A Worked Example: Mutating a Minibinder against a Hemerythrin-like Domain Protein

The target was a hemerythrin-like domain-containing protein from Pseudomonadota, and the sequence used may be a single domain of it. The binder was a minibinder, a small designed protein of 64 residues.

Target sequence: MAATDARLINWDDNLTTGVADMDEQHRILVNTLNEANLSLTDETSFEVLEQITRDLLSYALYHFETEEQLMQDSNYAEARPQEAETHLQQHRSFSAKVVEVRNQIKAGNRIPRDDLLSFLNNWLVNHILNTDKKLGAFLTSR

Starting binder sequence: SEPMLLDKLQKFAEAMYKGDYKGARKETDDYFDILRSSDFSEEEKREMAYTGLYAIYKGFLAAN

Predicted starting complex, target first:
């Protein structure tokens, strides 16, 4: 279908950080997440679902490693200490939210596919616009 | 089993807190391996996969 799908992230120059490695990896994450939104249905086998979700998560963690290496190599924490801490906390802050979801799982509750995919779309776009672009601006201004 | 799955979520969170992304990846791989080999129905496995993935990704939310 040629119509715009609201579930999909449209790549826009606003998402560009100016750092080639970050921009390439951001495009891969967007494309992978868009493919997940198109491919995952109520009839998708667990095997296919597992492969898509493992690949997406594995690439997201690789991307975090890339960004943290760029931060280390550029001494970002020395130059921009509050921004560096916020960026690291976004990658690392997990425990309170995991407890919330653990309690839902223990109660027999499950998260619908659309809620998960919408969450991931919003998280990725907001992380790029509000956090990754700050790192990109620093790296390109040196 | 469900207790084993919850243990892997906990260990994932601990690895993420330390910035140990290789360890975090191992814990998510273990989560899905346990789920795949479990006695859950296919529908339950899909639901647990989405719910487990949501837990994993919800930990990436930023404070600005």

Every structure and every outcome described here was computed, and none was measured in the laboratory.

The first variant changed Y to E at position 17, on helix 1 of the binder. In the starting design, which served as the first baseline, Y17 only grazed target R92. On the matter of Y to E at position 17, binding was predicted to be essentially unaffected, so the baseline stayed as it was. The new E17 formed a backbone-to-backbone hydrogen bond with target R92, and its side chain hydrogen-bonded to S95 and to the backbone of S95. Such bonds often replace ones already made with water, which may be why no gain appeared.

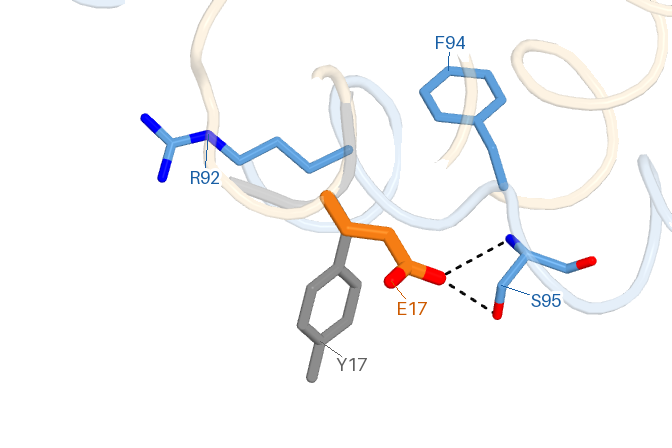
The Y to E mutation at position 17, with the old side chain in gray, the new one in orange, and target residues R92, F94 and S95 in blue. Throughout, dashed lines are the polar contacts of just the one model drawn; some don't hold up in repeat predictions, and the text doesn't count them.

The second variant changed Q to E at position 10, also on helix 1, where Q10 had no lasting contact with the target. The predicted call was no real change in binding, and the baseline was kept. E10 lay against target R102 and formed a salt bridge with it. The opposite charges matched, but the cost of pulling both away from water may have cancelled the benefit.

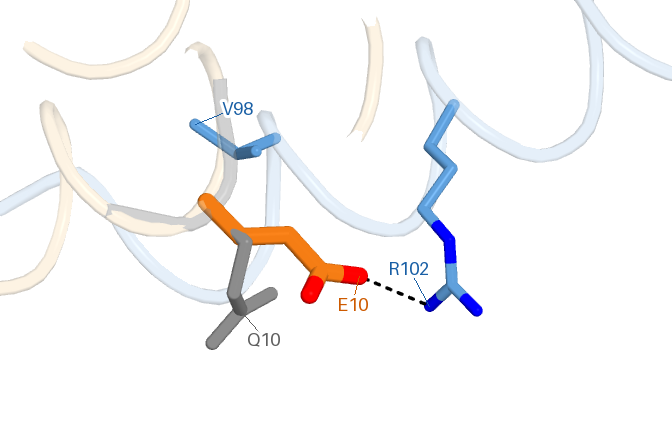
The Q to E mutation at position 10, shown with target residues V98 and R102.

The third variant paired Q to E at position 10 with R to Y at position 25, on helix 2. Q10 was still without a partner, while R25 rested on target S58 and hydrogen-bonded to it. Per the model, the pair probably left recognition of the target intact, and the baseline did not move. E10 now only brushed target V98, without the salt bridge seen before, and Y25 kept its contact with S58 but lost the hydrogen bond. Elsewhere, the binder's E47 gained a salt bridge with target R110, while its E2 lost contact with I105. These small exchanges may simply have balanced.

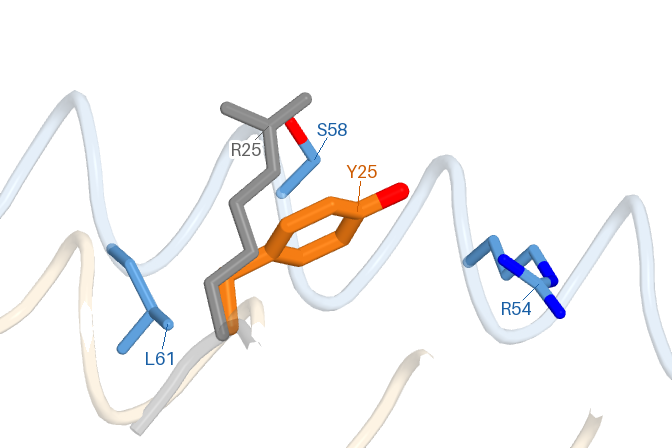
The R to Y mutation at position 25, shown with target residues R54, S58 and L61.

The fourth variant combined three mutations: Y to E at position 17, R to Y at position 25, and R to E at position 46, on helix 3. Y17 and R25 had the contacts already described; R46 lay against target F46 and L49 and hydrogen-bonded to the backbone of D42. With all three in place, the binder's affinity for the target was predicted to rise, and this variant became the new baseline. E17 bonded to the backbones of target R92 and F94, Y25 hydrogen-bonded to R54 and rested on L57 and S58, and E46 sat against S45 and F46. The first mutation had made no clear difference alone, nor had the second beside Q10E. The gain may therefore have come from R46E or from the combination, and this variant cannot say which.

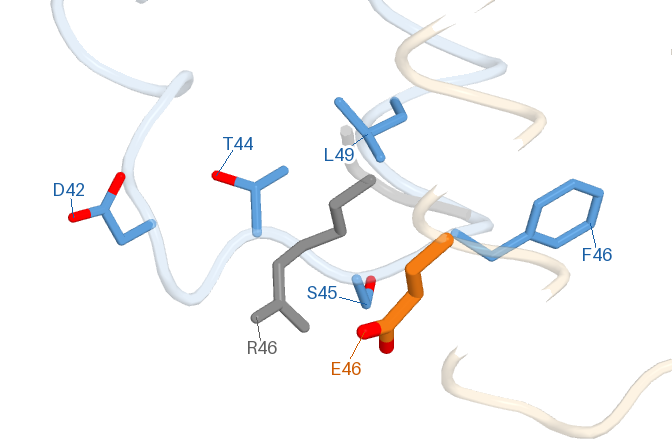
The R to E mutation at position 46, shown with target residues D42, T44, S45, F46 and L49.

The fifth variant changed Y to V at position 57, on helix 3, where Y57 lay against target L56 and L120. The affinity annotation was a large predicted improvement over the baseline, and the mutation was carried forward. V57 nestled against target L116 and L120, and the binder's E2 and L6 regained contact with I105. This was a single mutation, so the predicted gain belongs to it. A likely reason is that a compact, purely hydrophobic side chain suited these leucines better than a bulky ring with a polar hydroxyl.

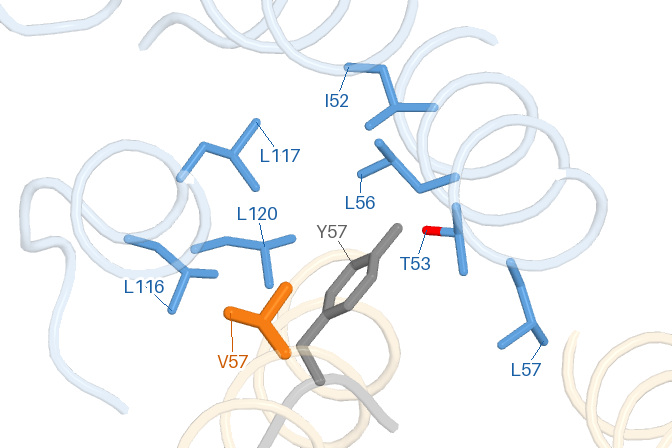
The Y to V mutation at position 57, shown with target residues I52, T53, L56, L57, L116, L117 and L120.

The sixth variant changed G to A at position 52 and Y to F at position 54, both on helix 3. G52 had no lasting contact with the target, whereas Y54 lay against V101, I111, P112 and L116. On the matter of this pair, binding was predicted to be about the same, and the baseline was retained. A52 still touched nothing, while F54 kept V101, I111 and L116 and exchanged P112 for I105. Phenylalanine preserved the aromatic ring, and Y54's hydroxyl had made no hydrogen bond to the target, so little was probably lost.

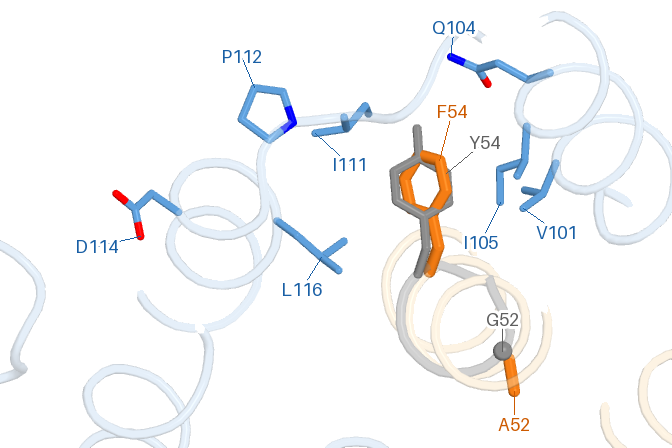
The Y to F mutation at position 54 and the G to A mutation at position 52, shown with target residues V101, Q104, I105, I111, P112, D114 and L116.

The seventh variant changed L to V at position 53, on helix 3, and A to V at position 62, in the loop near the binder's C-terminus. L53 rested on target L40, I52 and T53, and A62 on K97. The predicted call was a large reduction in binding, and the baseline stood. V53 reached T53 and L116 but no longer L40 or I52, V62 had no lasting contact, and the binder's Y25 lost its hydrogen bond to R54. Valine is smaller than leucine and may have filled the space at position 53 less well, though the two mutations were not tested apart.

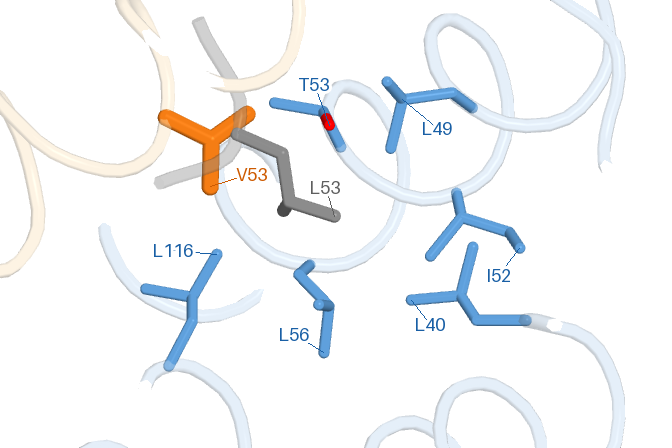
The L to V mutation at position 53, shown with target residues L40, L49, I52, T53, L56 and L116.

The eighth variant carried Q to E at position 10, K to R at position 11 and Y to F at position 54. Q10 grazed target V98, V99 and R102, K11 touched nothing, and Y54 sat in its hydrophobic patch as before. Per the model, the three together probably left recognition of the target intact, and the baseline was unchanged. E10 lost its slight contact with R102, R11 still touched nothing, and F54 again reached I105 instead of P112. Each change was mild: K to R preserved a positive charge, and Y to F preserved the ring.

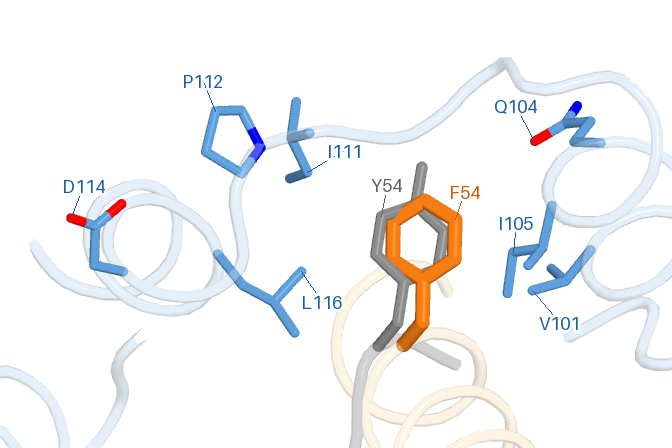
The Y to F mutation at position 54, shown with target residues V101, Q104, I105, I111, P112, D114 and L116.

The ninth variant changed Y to L at position 25 and A to P at position 62. Y25 hydrogen-bonded to target R54 and lay against L57 and S58, and A62 rested on K97. Should the binder carry both mutations, its affinity for the target was predicted to rise, so this variant became the baseline. L25 gave up the bond to R54 but touched L57, S58 and L61, while the backbone of P62 hydrogen-bonded to K97. Leucine may have suited its hydrophobic neighbors L57 and L61, but the pair shares the credit.

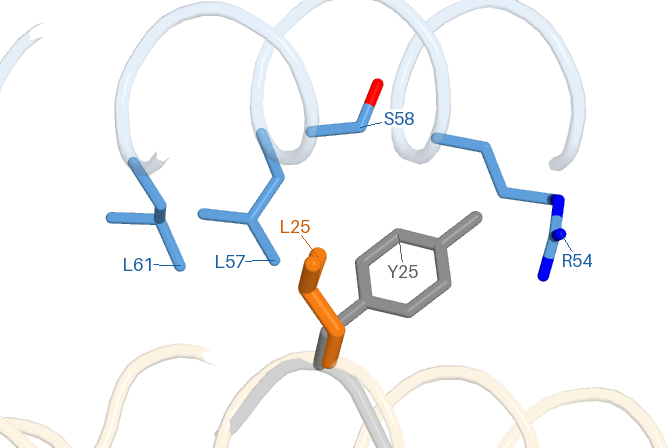
The Y to L mutation at position 25, shown with target residues R54, L57, S58 and L61.

The tenth variant changed Y to M at position 54, where Y54 still lay against target V101, I111, P112 and L116. The affinity annotation was a predicted decline from the baseline, which was kept. M54 held on to I111 and L116 but lost V101 and P112. Phenylalanine had been tolerated here in two combinations, so the loss probably reflects the missing aromatic ring more than the missing hydroxyl.

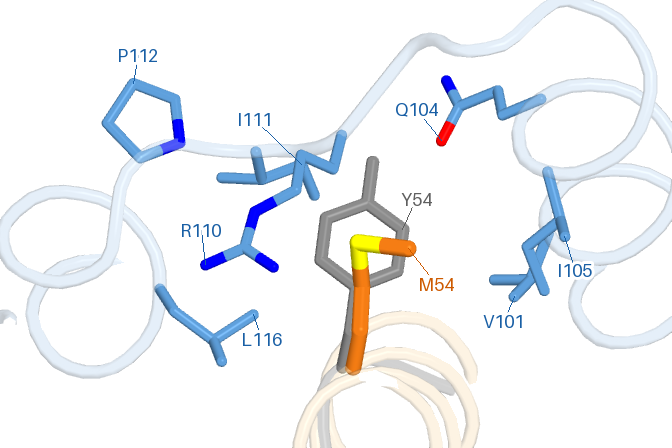
The Y to M mutation at position 54, shown with target residues V101, Q104, I105, R110, I111, P112 and L116.

The eleventh variant changed L to F at position 35, on helix 2, and Y to R at position 50, on helix 3. L35 rested on target F46. Y50 lay against L40, L49, I111, R113 and L116, and its side chain hydrogen-bonded to the backbone of P112. On the matter of this pair, binding was predicted to suffer badly, and the baseline stayed. The whole binder shifted in its modelled position; F35 still met F46, but R50 only skimmed T41, L49, I111 and L116. A positive charge probably fits poorly in a largely hydrophobic patch that also holds R113, although L35F was not tested separately.

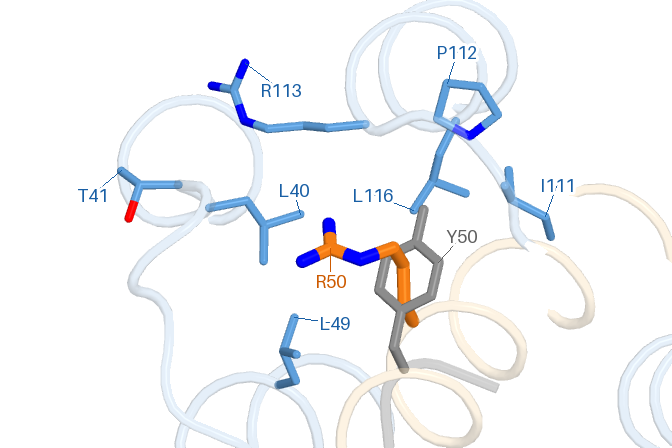
The Y to R mutation at position 50, shown with target residues L40, T41, L49, I111, P112, R113 and L116.

The twelfth variant changed L to V at position 6, on helix 1, and R to Q at position 36, on helix 2. L6 lay against target R102, I105 and K106; R36 rested on F46 and formed a salt bridge with E50. The predicted call was reduced binding, and the baseline held. V6 lost K106, and Q36 kept F46 but not the salt bridge, since glutamine carries no charge. Either loss could have contributed, and the pair does not separate them.

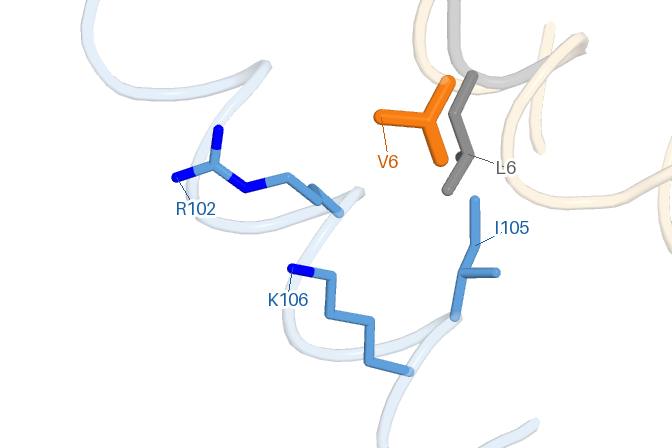
The L to V mutation at position 6, shown with target residues R102, I105 and K106.

The thirteenth variant changed E to Y at position 47 and A to M at position 55, both on helix 3. E47 formed a salt bridge with target R113, and A55 touched V101. Per the model, the pair probably left recognition of the target intact, and the baseline remained. Y47 moved to R110 and hydrogen-bonded to the backbone of I111, while M55 touched V98 as well as V101. The new contacts may have made up for the lost salt bridge.

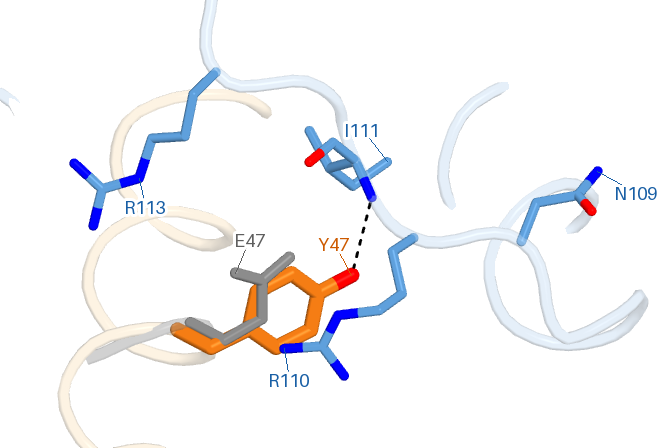
The E to Y mutation at position 47, shown with target residues N109, R110, I111 and R113.

The fourteenth variant changed L to F at position 9, on helix 1, where L9 just grazed target V98 and I105. Should the binder carry this mutation, its affinity for the target was predicted to hold steady, and the baseline was not replaced. F9 settled more firmly against V98, R102 and I105. The contacts do not explain why this brought no predicted gain.

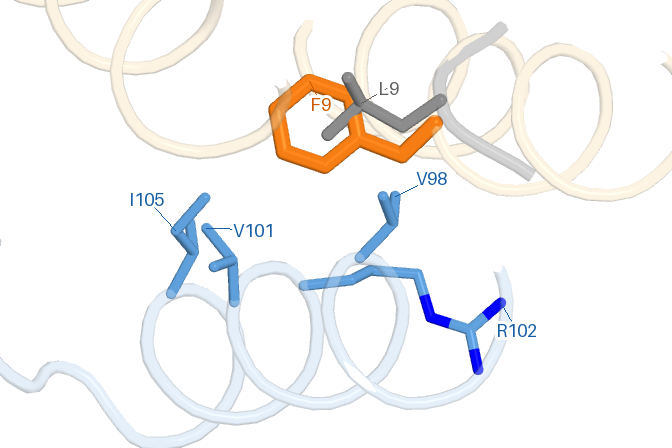
The L to F mutation at position 9, shown with target residues V98, V101, R102 and I105.

The fifteenth variant changed L to W at position 9, E to D at position 17, and F to Y at position 32, on helix 2. L9 made only slight contact. E17 touched target S93 and S95 and hydrogen-bonded to R92, F94 and S95, and F32 lay against F46, E50 and T53. The affinity annotation was no clear predicted departure from the baseline, which was kept. W9 met F94, V98 and V101, D17 kept its hydrogen bonds but lost S93, and Y32 added a hydrogen bond to T53. Aspartate has the same charge as glutamate, which may be why that network survived.

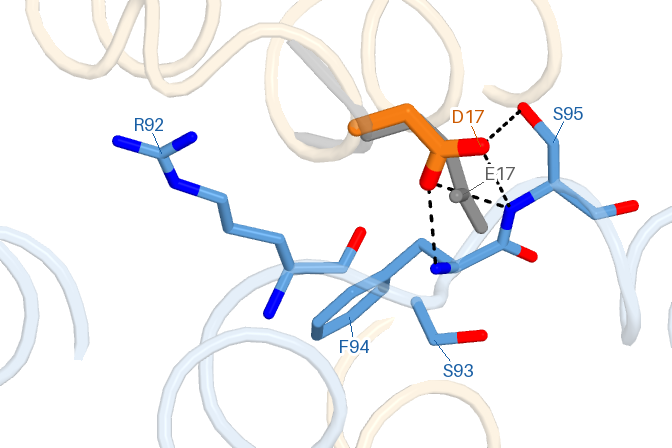
The E to D mutation at position 17, shown with target residues R92, S93, F94 and S95.

The sixteenth variant changed E to A at position 46 and Y to L at position 50. E46 rested on target S45 and F46, and Y50 had the broad contacts and the hydrogen bond to P112 described earlier. On the matter of this pair, binding was predicted to suffer, and the baseline stood. A46 made only slight contacts, and L50 kept L49 and R113 but lost L40, I111, L116 and the hydrogen bond. Leucine is smaller than tyrosine and has no hydroxyl, a plausible part of the loss, but E46A may have contributed too.

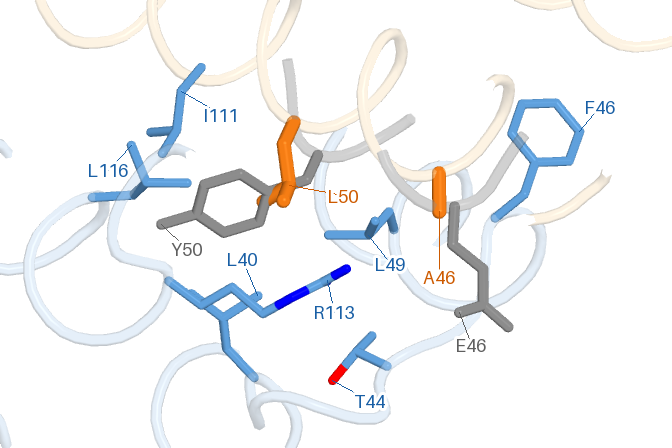
The Y to L mutation at position 50 and the E to A mutation at position 46, shown with target residues L40, T44, F46, L49, I111, R113 and L116.

The seventeenth variant changed L to D at position 61, in the C-terminal loop, where L61 lay against target F119. The predicted call was no real change in binding, so the baseline stayed. D61 kept F119 and added a salt bridge with K97. That pairing of opposite charges may have offset the loss of a hydrophobic side chain.

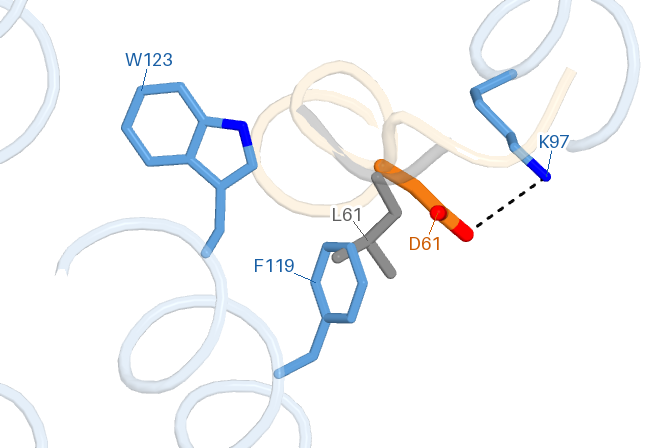
The L to D mutation at position 61, shown with target residues K97, F119 and W123.

The eighteenth variant changed Y to E at position 21, on helix 2. Y21 lay against target L61, F64, E65 and E68 and hydrogen-bonded to E68 and R92. Per the model, the mutation probably impaired recognition of the target, and the baseline was kept. E21 retained only L61 and sat close to E65. Two negative charges repel, and this, with the lost contacts, probably explains the decline.

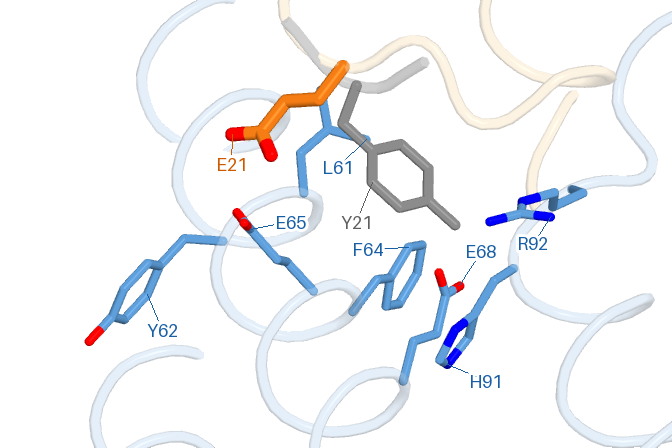
The Y to E mutation at position 21, shown with target residues L61, Y62, F64, E65, E68, H91 and R92.

The nineteenth variant changed E to R at both positions 46 and 47. E46 rested on target S45 and F46, and E47 formed a salt bridge with R113. Should the binder carry both mutations, its affinity for the target was predicted to fall sharply, and the baseline remained. R46 hydrogen-bonded to the backbone of D42, and R47 lay against R110. Added positive charge near R110 and R113 was probably unfavorable, though the shares of the two mutations are unknown.

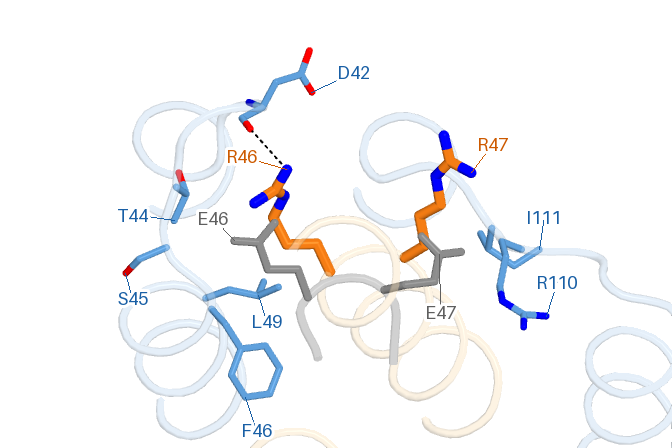
The E to R mutations at positions 46 and 47, shown with target residues D42, T44, S45, F46, L49, R110 and I111.

The best design overall was therefore the ninth variant, predicted to bind far better than the starting design. It differed from the start by Y to E at position 17, R to L at 25, R to E at 46, Y to V at 57 and A to P at 62.

Final binder sequence: SEPMLLDKLQKFAEAMEKGDYKGALKETDDYFDILRSSDFSEEEKEEMAYTGLYAIVKGFLPAN

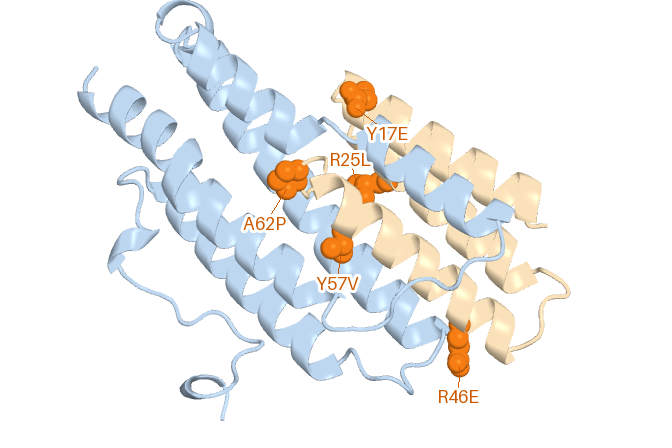
The whole final complex, with the target in pale blue, the binder in pale orange, and the side chains that differ from the start as orange spheres.

Taken together, the predictions favor a binder whose helix 3 offers this target a well-fitted hydrophobic face. The clearest case is position 57, where compact valine was preferred to tyrosine beside the target's L116 and L120. Position 54 favored an aromatic ring, either tyrosine or phenylalanine, over methionine. Position 50 favored tyrosine, which combines a broad surface with a hydrogen bond, and position 53 favored leucine over valine, but both lessons come from paired mutations. On helix 2, tyrosine was favored at position 21, where glutamate would face the target's own acidic E65. Leucine at position 25 is a reasonable choice near L57 and L61, though its gain was shared with proline at 62.

Charge should complement the target locally. The predictions favor avoiding arginine at positions 46 and 47, near the target's R110 and R113; glutamate served at both, and tyrosine was tolerated at 47. Keeping R36 opposite the target's E50, and L6 against I105 and K106, is also sensible, with the caution that those two were changed only together. Positions 9, 10, 17 and 61 accepted several side chains with little predicted effect, so they are poor places to expect large gains. New contacts there did not reliably bring better predicted binding, a reminder that the fit and character of a contact matter as well as its presence.